# Designing a minibinder for an AtuA-like ferredoxin-fold protein

The surface to be covered is a stretch of β-sheet, bordered by loops and a helical segment, on an AtuA-like ferredoxin-fold domain-containing protein from Actinomycetes. Every structure and effect described here comes from prediction, not measurement.

Target sequence: MTVVTRRLWDIAHARAGDKGDSSILLLRTYPGEDFGTLVAVLTVARVAEHFQVPADAVSITPVPRLSALTLVVRGGLAGGVTRSPRVDPHGKTLSGHLLDLRVPWPVSDRHPDVEAS

Starting binder, 84 residues: DDDEDEEYIEIFAELFIELINELRGEGTPVDFDVKIEFGDLTMEIKIAGDDDDDDDETFTLNFIDKKTGETFTLEIKLVREEAQ

Predicted complex (target, then binder):
Amino acid sequence: MTVVTRRLWDIAHARAGDKGDSSILLLRTYPGEDFGTLVAVLTVARVAEHFQVPADAVSITPVPRLSALTLVVRGGLAGGVTRSPRVDPHGKTLSGHLLDLRVPWPVSDRHPDVEAS
Amino acid sequence: DDDEDEEYIEIFAELFIELINELRGEGTPVDFDVKIEFGDLTMEIKIAGDDDDDDDETFTLNFIDKKTGETFTLEIKLVREEAQ
Repeated sequence: MTVVTRRLWDIAHARAGDKGDSSILLLRTYPGEDFGTLVAVLTVARVAEHFQVPADAVSITPVPRLSALTLVVRGGLAGGVTRSPRVDPHGKTLSGHLLDLRVPWPVSDRHPDVEAS
Repeated sequence: DDDEDEEYIEIFAELFIELINELRGEGTPVDFDVKIEFGDLTMEIKIAGDDDDDDDETFTLNFIDKKTGETFTLEIKLVREEAQ
């Protein structure tokens, strides 16, 4: 099984709202993408590192019937990048920031590792 | 504290309303329940897409405060406008 790196924006689309220091995001896979794989690779640890918050500040809840993930990232807006309330380069761009995250993705239709010779 | 919970409720409601509108555009039945836990708050989202009438879909958002057992219920009705 070969694993490639994919960016979330090629796998799913996202929406975000922010209240206080928290970001609330909804990520939904495009049709044809494997939601189960996304759930497996988009871990709390990976999101926490990407948003530069502690792992216990990240909650991820799958909604499989909708092919969606909900994310709550507490404190992700506490940094200098997210504290700009009027000129808001990161207002609705939190969804874009999430979508820039790279994840490992298995590729089952290519030459598996067992045939690498 | 209650003010913070209301803000989360509003944001989740807006996000799920947009998602439900996407599902309606795809023709996907909208019938699910989900429980989202964060902190001491549990949000249950229950959506009943009845099989006979999709023009007026109703979904219910239930919010449960696990510390107090208090519940908040929002009922949202989606009205289809593209009947031209």

Each trial alters the current lead, the best design so far. Replaced residues always belong to the binder.

## Trial 1: Tyr8Val and Phe32Arg

Problem: The starting binder has no reliable placement, so its contacts are unknown. What follows from shrinking Tyr8 in the first helix and charging Phe32 in the first strand?

Solution: Predicted binding is weaker, and the placement stays uncertain. Losing two aromatic rings may remove useful packing surface.

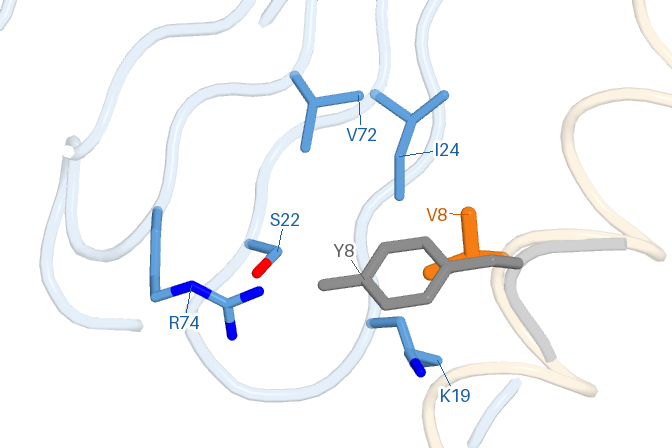
Tyr8Val near target Lys19 and Ile24, with the old side chain gray, the new one orange and target residues blue. Each close-up shows one of several predicted models, with close polar atoms joined by dashes; the discussion ignores those that don't recur across predictions.

## Trial 2: Glu7Met and Leu23Asn

Problem: Neither helix residue has a known partner. How does making one nonpolar and the other polar fare?

Solution: The calculation disfavors the pair. No dependable pose emerges to explain why.

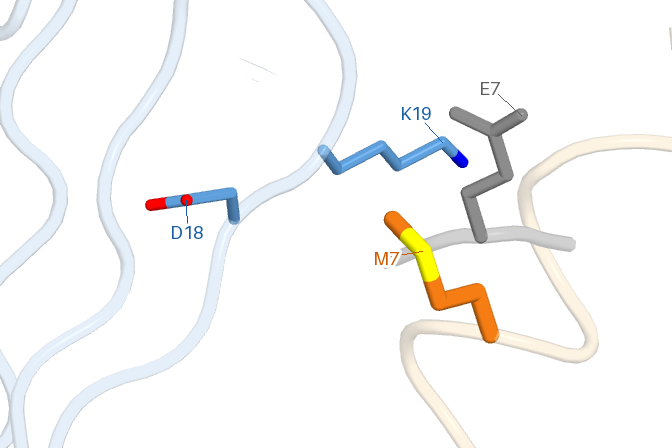
Glu7Met near target Asp18 and Lys19.

## Trial 3: Phe12Ile and Leu23Tyr

Problem: With contacts still unknown, what happens if the helix loses a ring at 12 and gains one at 23?

Solution: This is predicted to impair binding. The pose remains unresolved, leaving the cause open.

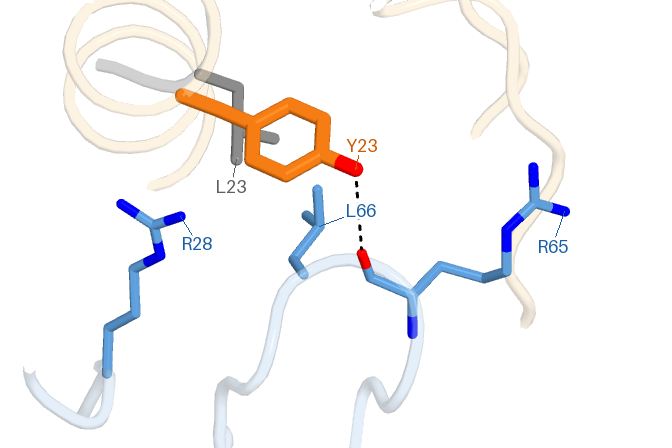
Leu23Tyr near target Arg28, Arg65 and Leu66.

## Trial 4: Leu19Gln and Leu23Gln

Problem: These leucines, one helical turn apart, have no established contacts. What do polar amides do here?

Solution: Predicted binding is reduced. Placement is still doubtful, but the glutamines may interrupt a hydrophobic stripe.

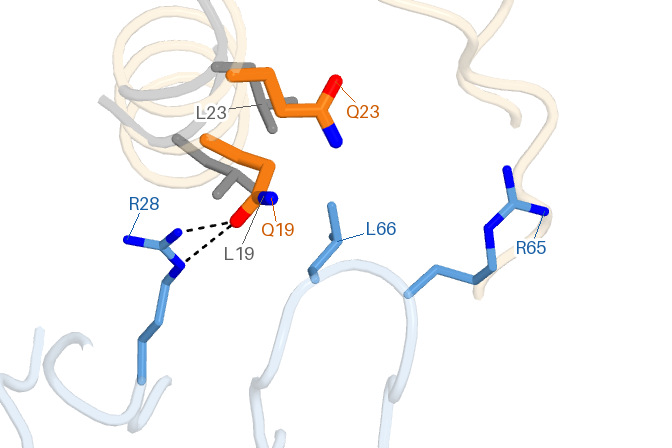
Leu19Gln and Leu23Gln near target Arg28, Arg65 and Leu66, with the old binder laid onto the new pose.

## Trial 5: Phe16Leu and Phe38His

Problem: Neither phenylalanine has a defined partner. How do a smaller helix residue and a more polar strand residue fare?

Solution: They are disfavored by the calculation, again without a trustworthy pose. Lost hydrophobic surface is one possible cause.

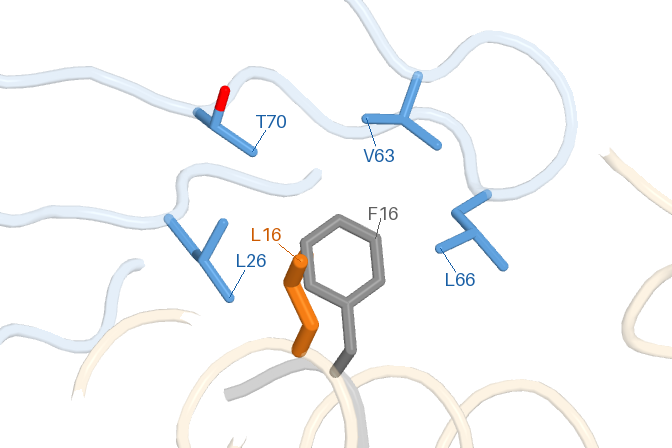
Phe16Leu near target Leu26, Val63, Leu66 and Thr70.

## Trial 6: Glu22Asp and Leu23Val

Problem: Both helix residues lack known contacts. Does shortening them while keeping their chemistry matter?

Solution: Predicted binding is essentially unchanged, and the placement stays unsettled. The starting design remains the current lead.

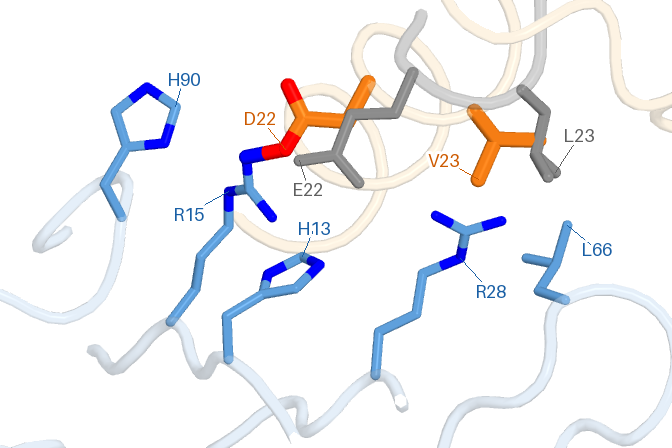
Glu22Asp and Leu23Val near target Arg15, Arg28 and Leu66.

## Trial 7: Glu7Lys and Phe16Tyr

Problem: One replacement reverses a charge on the helix and the other adds a hydroxyl, both where contacts are unknown. What results?

Solution: Predicted binding is stronger, and this becomes the current lead. In a now credible pose, binder Lys7 lies against target Lys19, and binder Tyr16 hydrogen-bonds to target Thr70. The hydroxyl may help orient the helix, though neither replacement is tested alone.

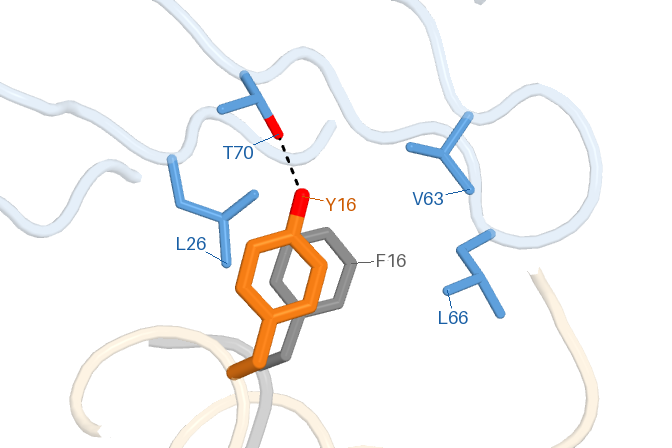
Phe16Tyr near target Leu26, Val63, Leu66 and Thr70.

## Trial 8: Leu19Val and Leu23Thr

Problem: Binder Leu19 rests on target Leu26 and Arg28, and binder Leu23 on target Leu66. What do shorter, β-branched residues do?

Solution: Predicted binding is much weaker, and the pose becomes unreliable. Shorter reach and poorer helix propensity could both contribute.

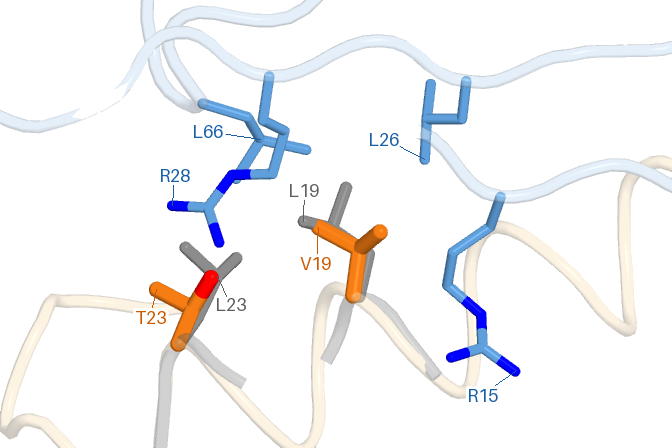
Leu19Val and Leu23Thr near target Leu26, Arg28 and Leu66.

## Trial 9: Leu15Asn and Lys35Pro

Problem: Binder Leu15 nestles against target Arg15, Ala16 and Ile24, while strand residue Lys35 grazes target Thr61. How do asparagine and proline fare?

Solution: The calculation strongly disfavors them, and no secure placement survives. Asparagine probably suits the nonpolar contact poorly, and proline may disrupt the strand.

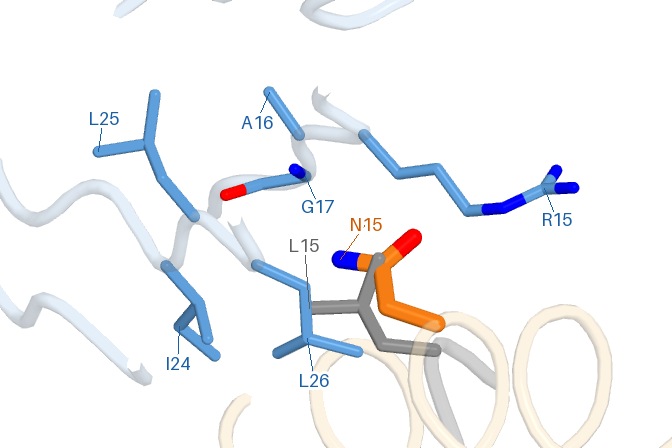
Leu15Asn near target Arg15, Ala16 and Ile24.

## Trial 10: Leu15Asn and Thr28Arg

Problem: The same Leu15 replacement now accompanies one at binder Thr28, a loop residue brushing target Leu66. What is the effect?

Solution: Predicted binding is greatly reduced, and the pose is lost. Leu15Asn, common to both trials, is the likeliest cause, perhaps because it puts an amide on a hydrophobic patch.

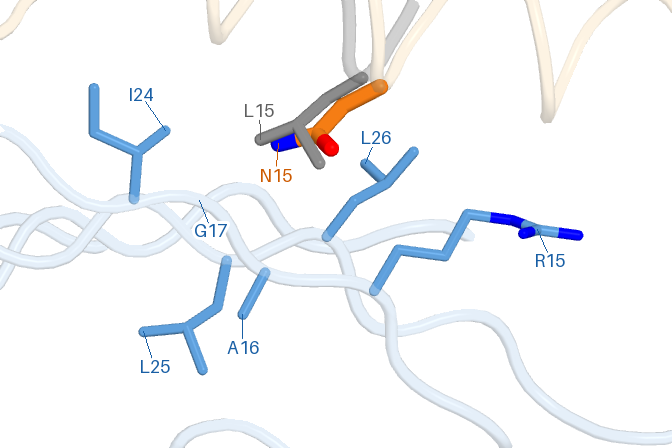
Leu15Asn near target Ala16, Ile24 and Leu26.

## Trial 11: Thr28Arg and Leu41Lys

Problem: Binder Thr28 only skims target Leu66, and Leu41, in the second strand, has no consistent target contact. What if both become positive?

Solution: The pair is predicted to improve binding greatly and enters the current lead. Binder Arg28 sits near the like-charged target Arg28, and Lys41 finds no lasting partner, so contacts do not explain the gain. The result does reinforce suspicion of Leu15Asn in trial 10.

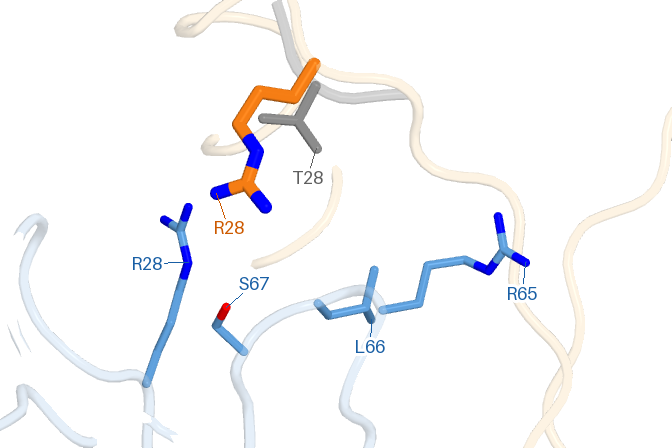
Thr28Arg near target Arg28, Arg65 and Leu66.

## Trial 12: Leu23Ala and Arg28Glu

Problem: Binder Leu23 leans on target Arg28 and Leu66, and binder Arg28 lies near target Arg28. What do truncation and charge reversal bring?

Solution: Predicted binding hardly moves, and the current lead stays. Binder Ala23 just reaches target Leu66, and Glu28 has no stable partner. Binder Phe32 gains contact with target Val63, while binder Phe12 loses target Thr70. Losses and gains may cancel.

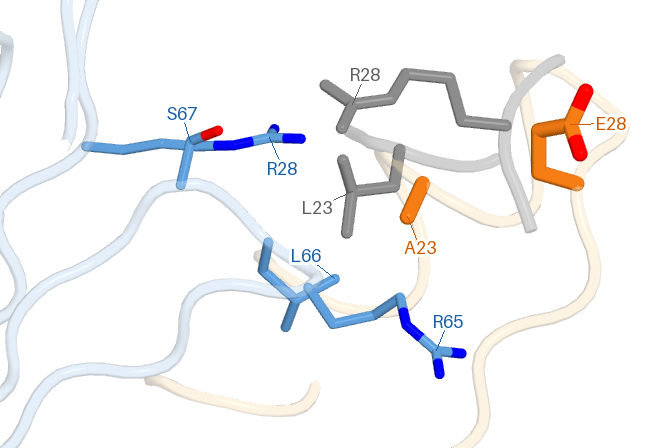
Leu23Ala and Arg28Glu near target Arg28, Arg65 and Leu66.

## Trial 13: Glu4Lys and Pro29Asn

Problem: Binder Glu4 engages target Lys19 through packing, a salt bridge and a backbone hydrogen bond. Pro29 has no persistent target contact. How do these loop replacements fare?

Solution: Predicted binding is improved, and both carry forward. Binder Lys4 scarcely meets target Lys19, but binder Asp3 picks up a backbone hydrogen bond to it. Asn29 stays unengaged. That handover may offset the lost contacts, but it does not clearly explain a gain.

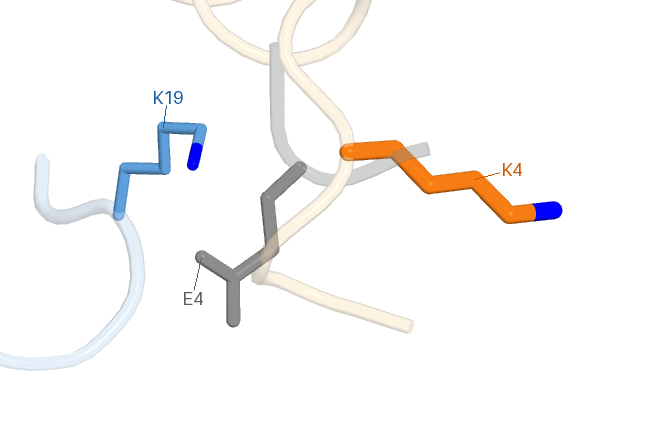
Glu4Lys near target Lys19.

## Trial 14: Leu19Ile and Glu26Gln

Problem: On the helix, binder Leu19 contacts target Leu26, Arg28 and Leu66, and binder Glu26 forms a salt bridge with target Arg28. What do an isomer and a neutral amide change?

Solution: The calculation shows no clear preference, so neither is kept. Ile19 retains the same partners, suggesting that equal hydrophobic bulk suffices. Gln26 loses the salt bridge, and binder Leu23 and Arg28 also disengage from target Arg28.

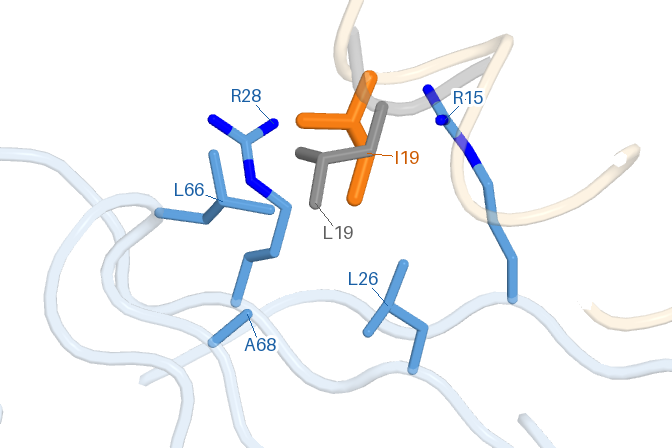
Leu19Ile near target Leu26, Arg28 and Leu66.

## Trial 15: Asp2Tyr and Asp31Glu

Problem: Binder Asp2 lightly touches target Lys19 and Gly20, and binder Asp31 has a backbone hydrogen bond with target Arg65. What do larger residues do in these loops?

Solution: Predicted binding is about the same. Tyr2 has no steady partner and Glu31 only brushes target Arg65, so these peripheral contacts may contribute little.

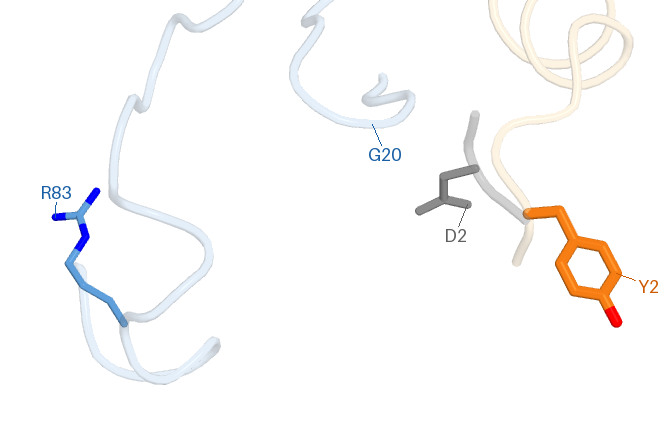
Asp2Tyr near target Gly20 and Arg83.

## Trial 16: Glu18Gly and Arg28Met

Problem: Binder Glu18, on the helix, packs and forms a salt bridge with target Arg15. Binder Arg28 lies near target Arg28 and hydrogen-bonds to the backbone of target Arg65. What if both lose their charge?

Solution: Predicted binding holds steady. Gly18 makes a backbone hydrogen bond with target Arg15, and Met28 grazes target Arg28. Relieved repulsion might offset the lost salt bridge, or neither charge may matter much.

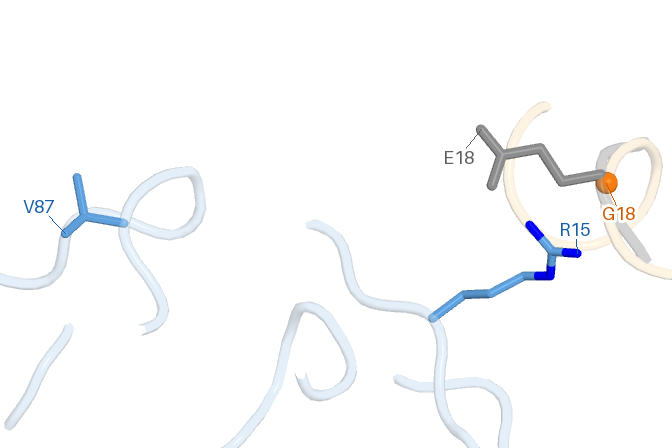
Glu18Gly near target Arg15 and Val87.

## Trial 17: Asp5Asn and Asp31Glu

Problem: Binder Asp5, early in the helix, skims target Lys19, and binder Asp31 has its backbone hydrogen bond with target Arg65. What follows from neutralizing one and lengthening the other?

Solution: Predicted binding is effectively unchanged, and both contacts persist. Glu31 lacks this bond in trial 15 with a similar outcome, suggesting it is dispensable.

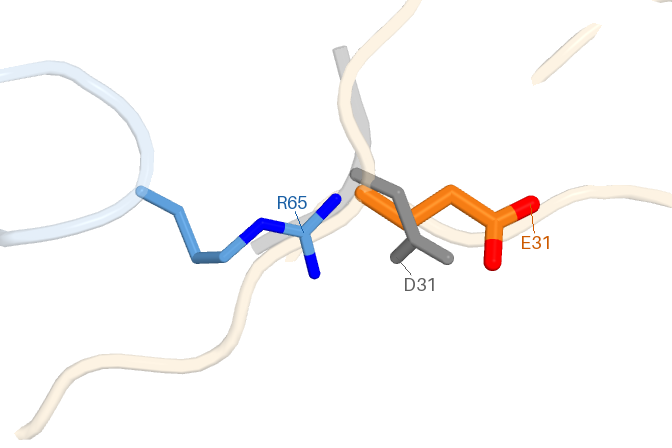
Asp31Glu near target Arg65.

## Trial 18: Lys4Glu and Glu18Asp

Problem: Binder Lys4 brushes target Lys19, and binder Glu18 pairs with target Arg15. How does restoring one acid and shortening the other fare?

Solution: The calculation rates this level with the current lead. Glu4 does not recover its salt bridge, while Asp18 keeps both packing and charge pairing. Binder Leu19 gains contact with target Arg15, and binder Glu22 hydrogen-bonds to target His13. Lysine at 4 thus seems inessential to the gain in trial 13.

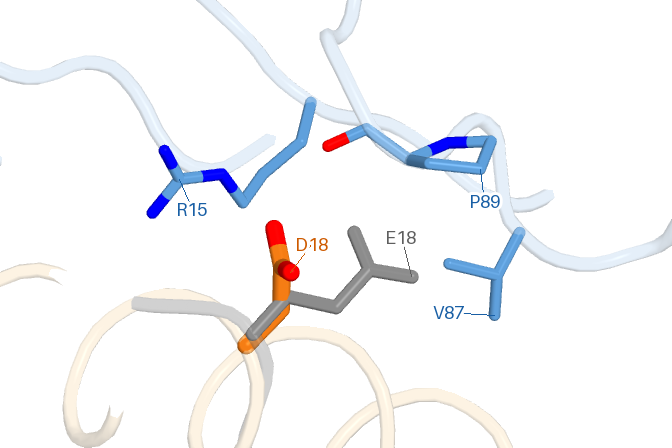
Glu18Asp near target Arg15, Val87 and Pro89.

## Trial 19: Glu10Lys and Asp31Asn

Problem: Binder Glu10, on the helix, has no regular target contact, while binder Asp31 has the backbone hydrogen bond with target Arg65. What happens without these acids?

Solution: Predicted binding shows little change. Lys10 remains unengaged and Asn31 only grazes target Arg65, so both positions appear tolerant.

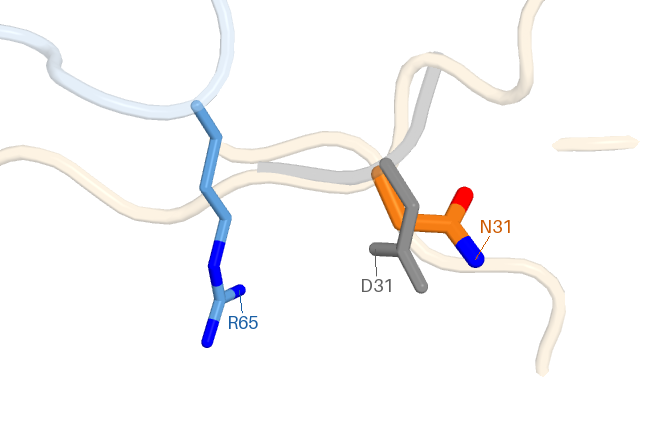
Asp31Asn near target Arg65.

## The resulting design

The best design is that of trial 13, carrying Glu4Lys, Glu7Lys, Phe16Tyr, Thr28Arg, Pro29Asn and Leu41Lys. Its predicted binding is much stronger than the starting binder's, and its interface is modelled with confidence.

Final binder: DDDKDEKYIEIFAELYIELINELRGEGRNVDFDVKIEFGDKTMEIKIAGDDDDDDDETFTLNFIDKKTGETFTLEIKLVREEAQ

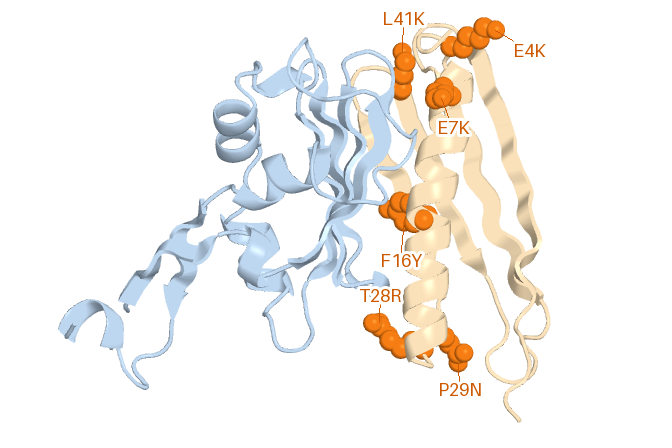
The final complex, with the target pale blue, the binder pale orange and side chains that differ from the start as orange spheres.

## What this target wants from a binder

The predictions favor a hydrophobic helix face laid across the target's sheet. Binder Tyr8, Ile11, Phe12 and Leu15 gather around target Ile24, while binder Tyr16, Leu19 and Leu23 cover the patch around target Leu26 and Leu66. Leucine is favored at 15, leucine or isoleucine at 19, and tyrosine at 16, whose hydroxyl can reach target Thr70. Position 23 can tolerate alanine. Alongside the helix, binder Phe32, Val34, Ile36 and Phe38 supply nonpolar packing against target Leu66, Val63, Thr61, Thr70 and Val72.

At the rim, binder Glu18, Glu22 and Glu26 complement target Arg15 and Arg28, though Glu18 and Glu26 can each be lost with little predicted cost. Binder positions 4, 28 and 31 accept varied side chains. Lys7, Asn29 and Lys41 arrive in favored pairs, but their own contributions are unresolved.

Because replacements come in pairs, the cautions are inferences. The calculations argue against polar residues at binder positions 15 and 19, shortening 19 and 23 together, proline within the first strand, and removing aromatic rings from the contact face.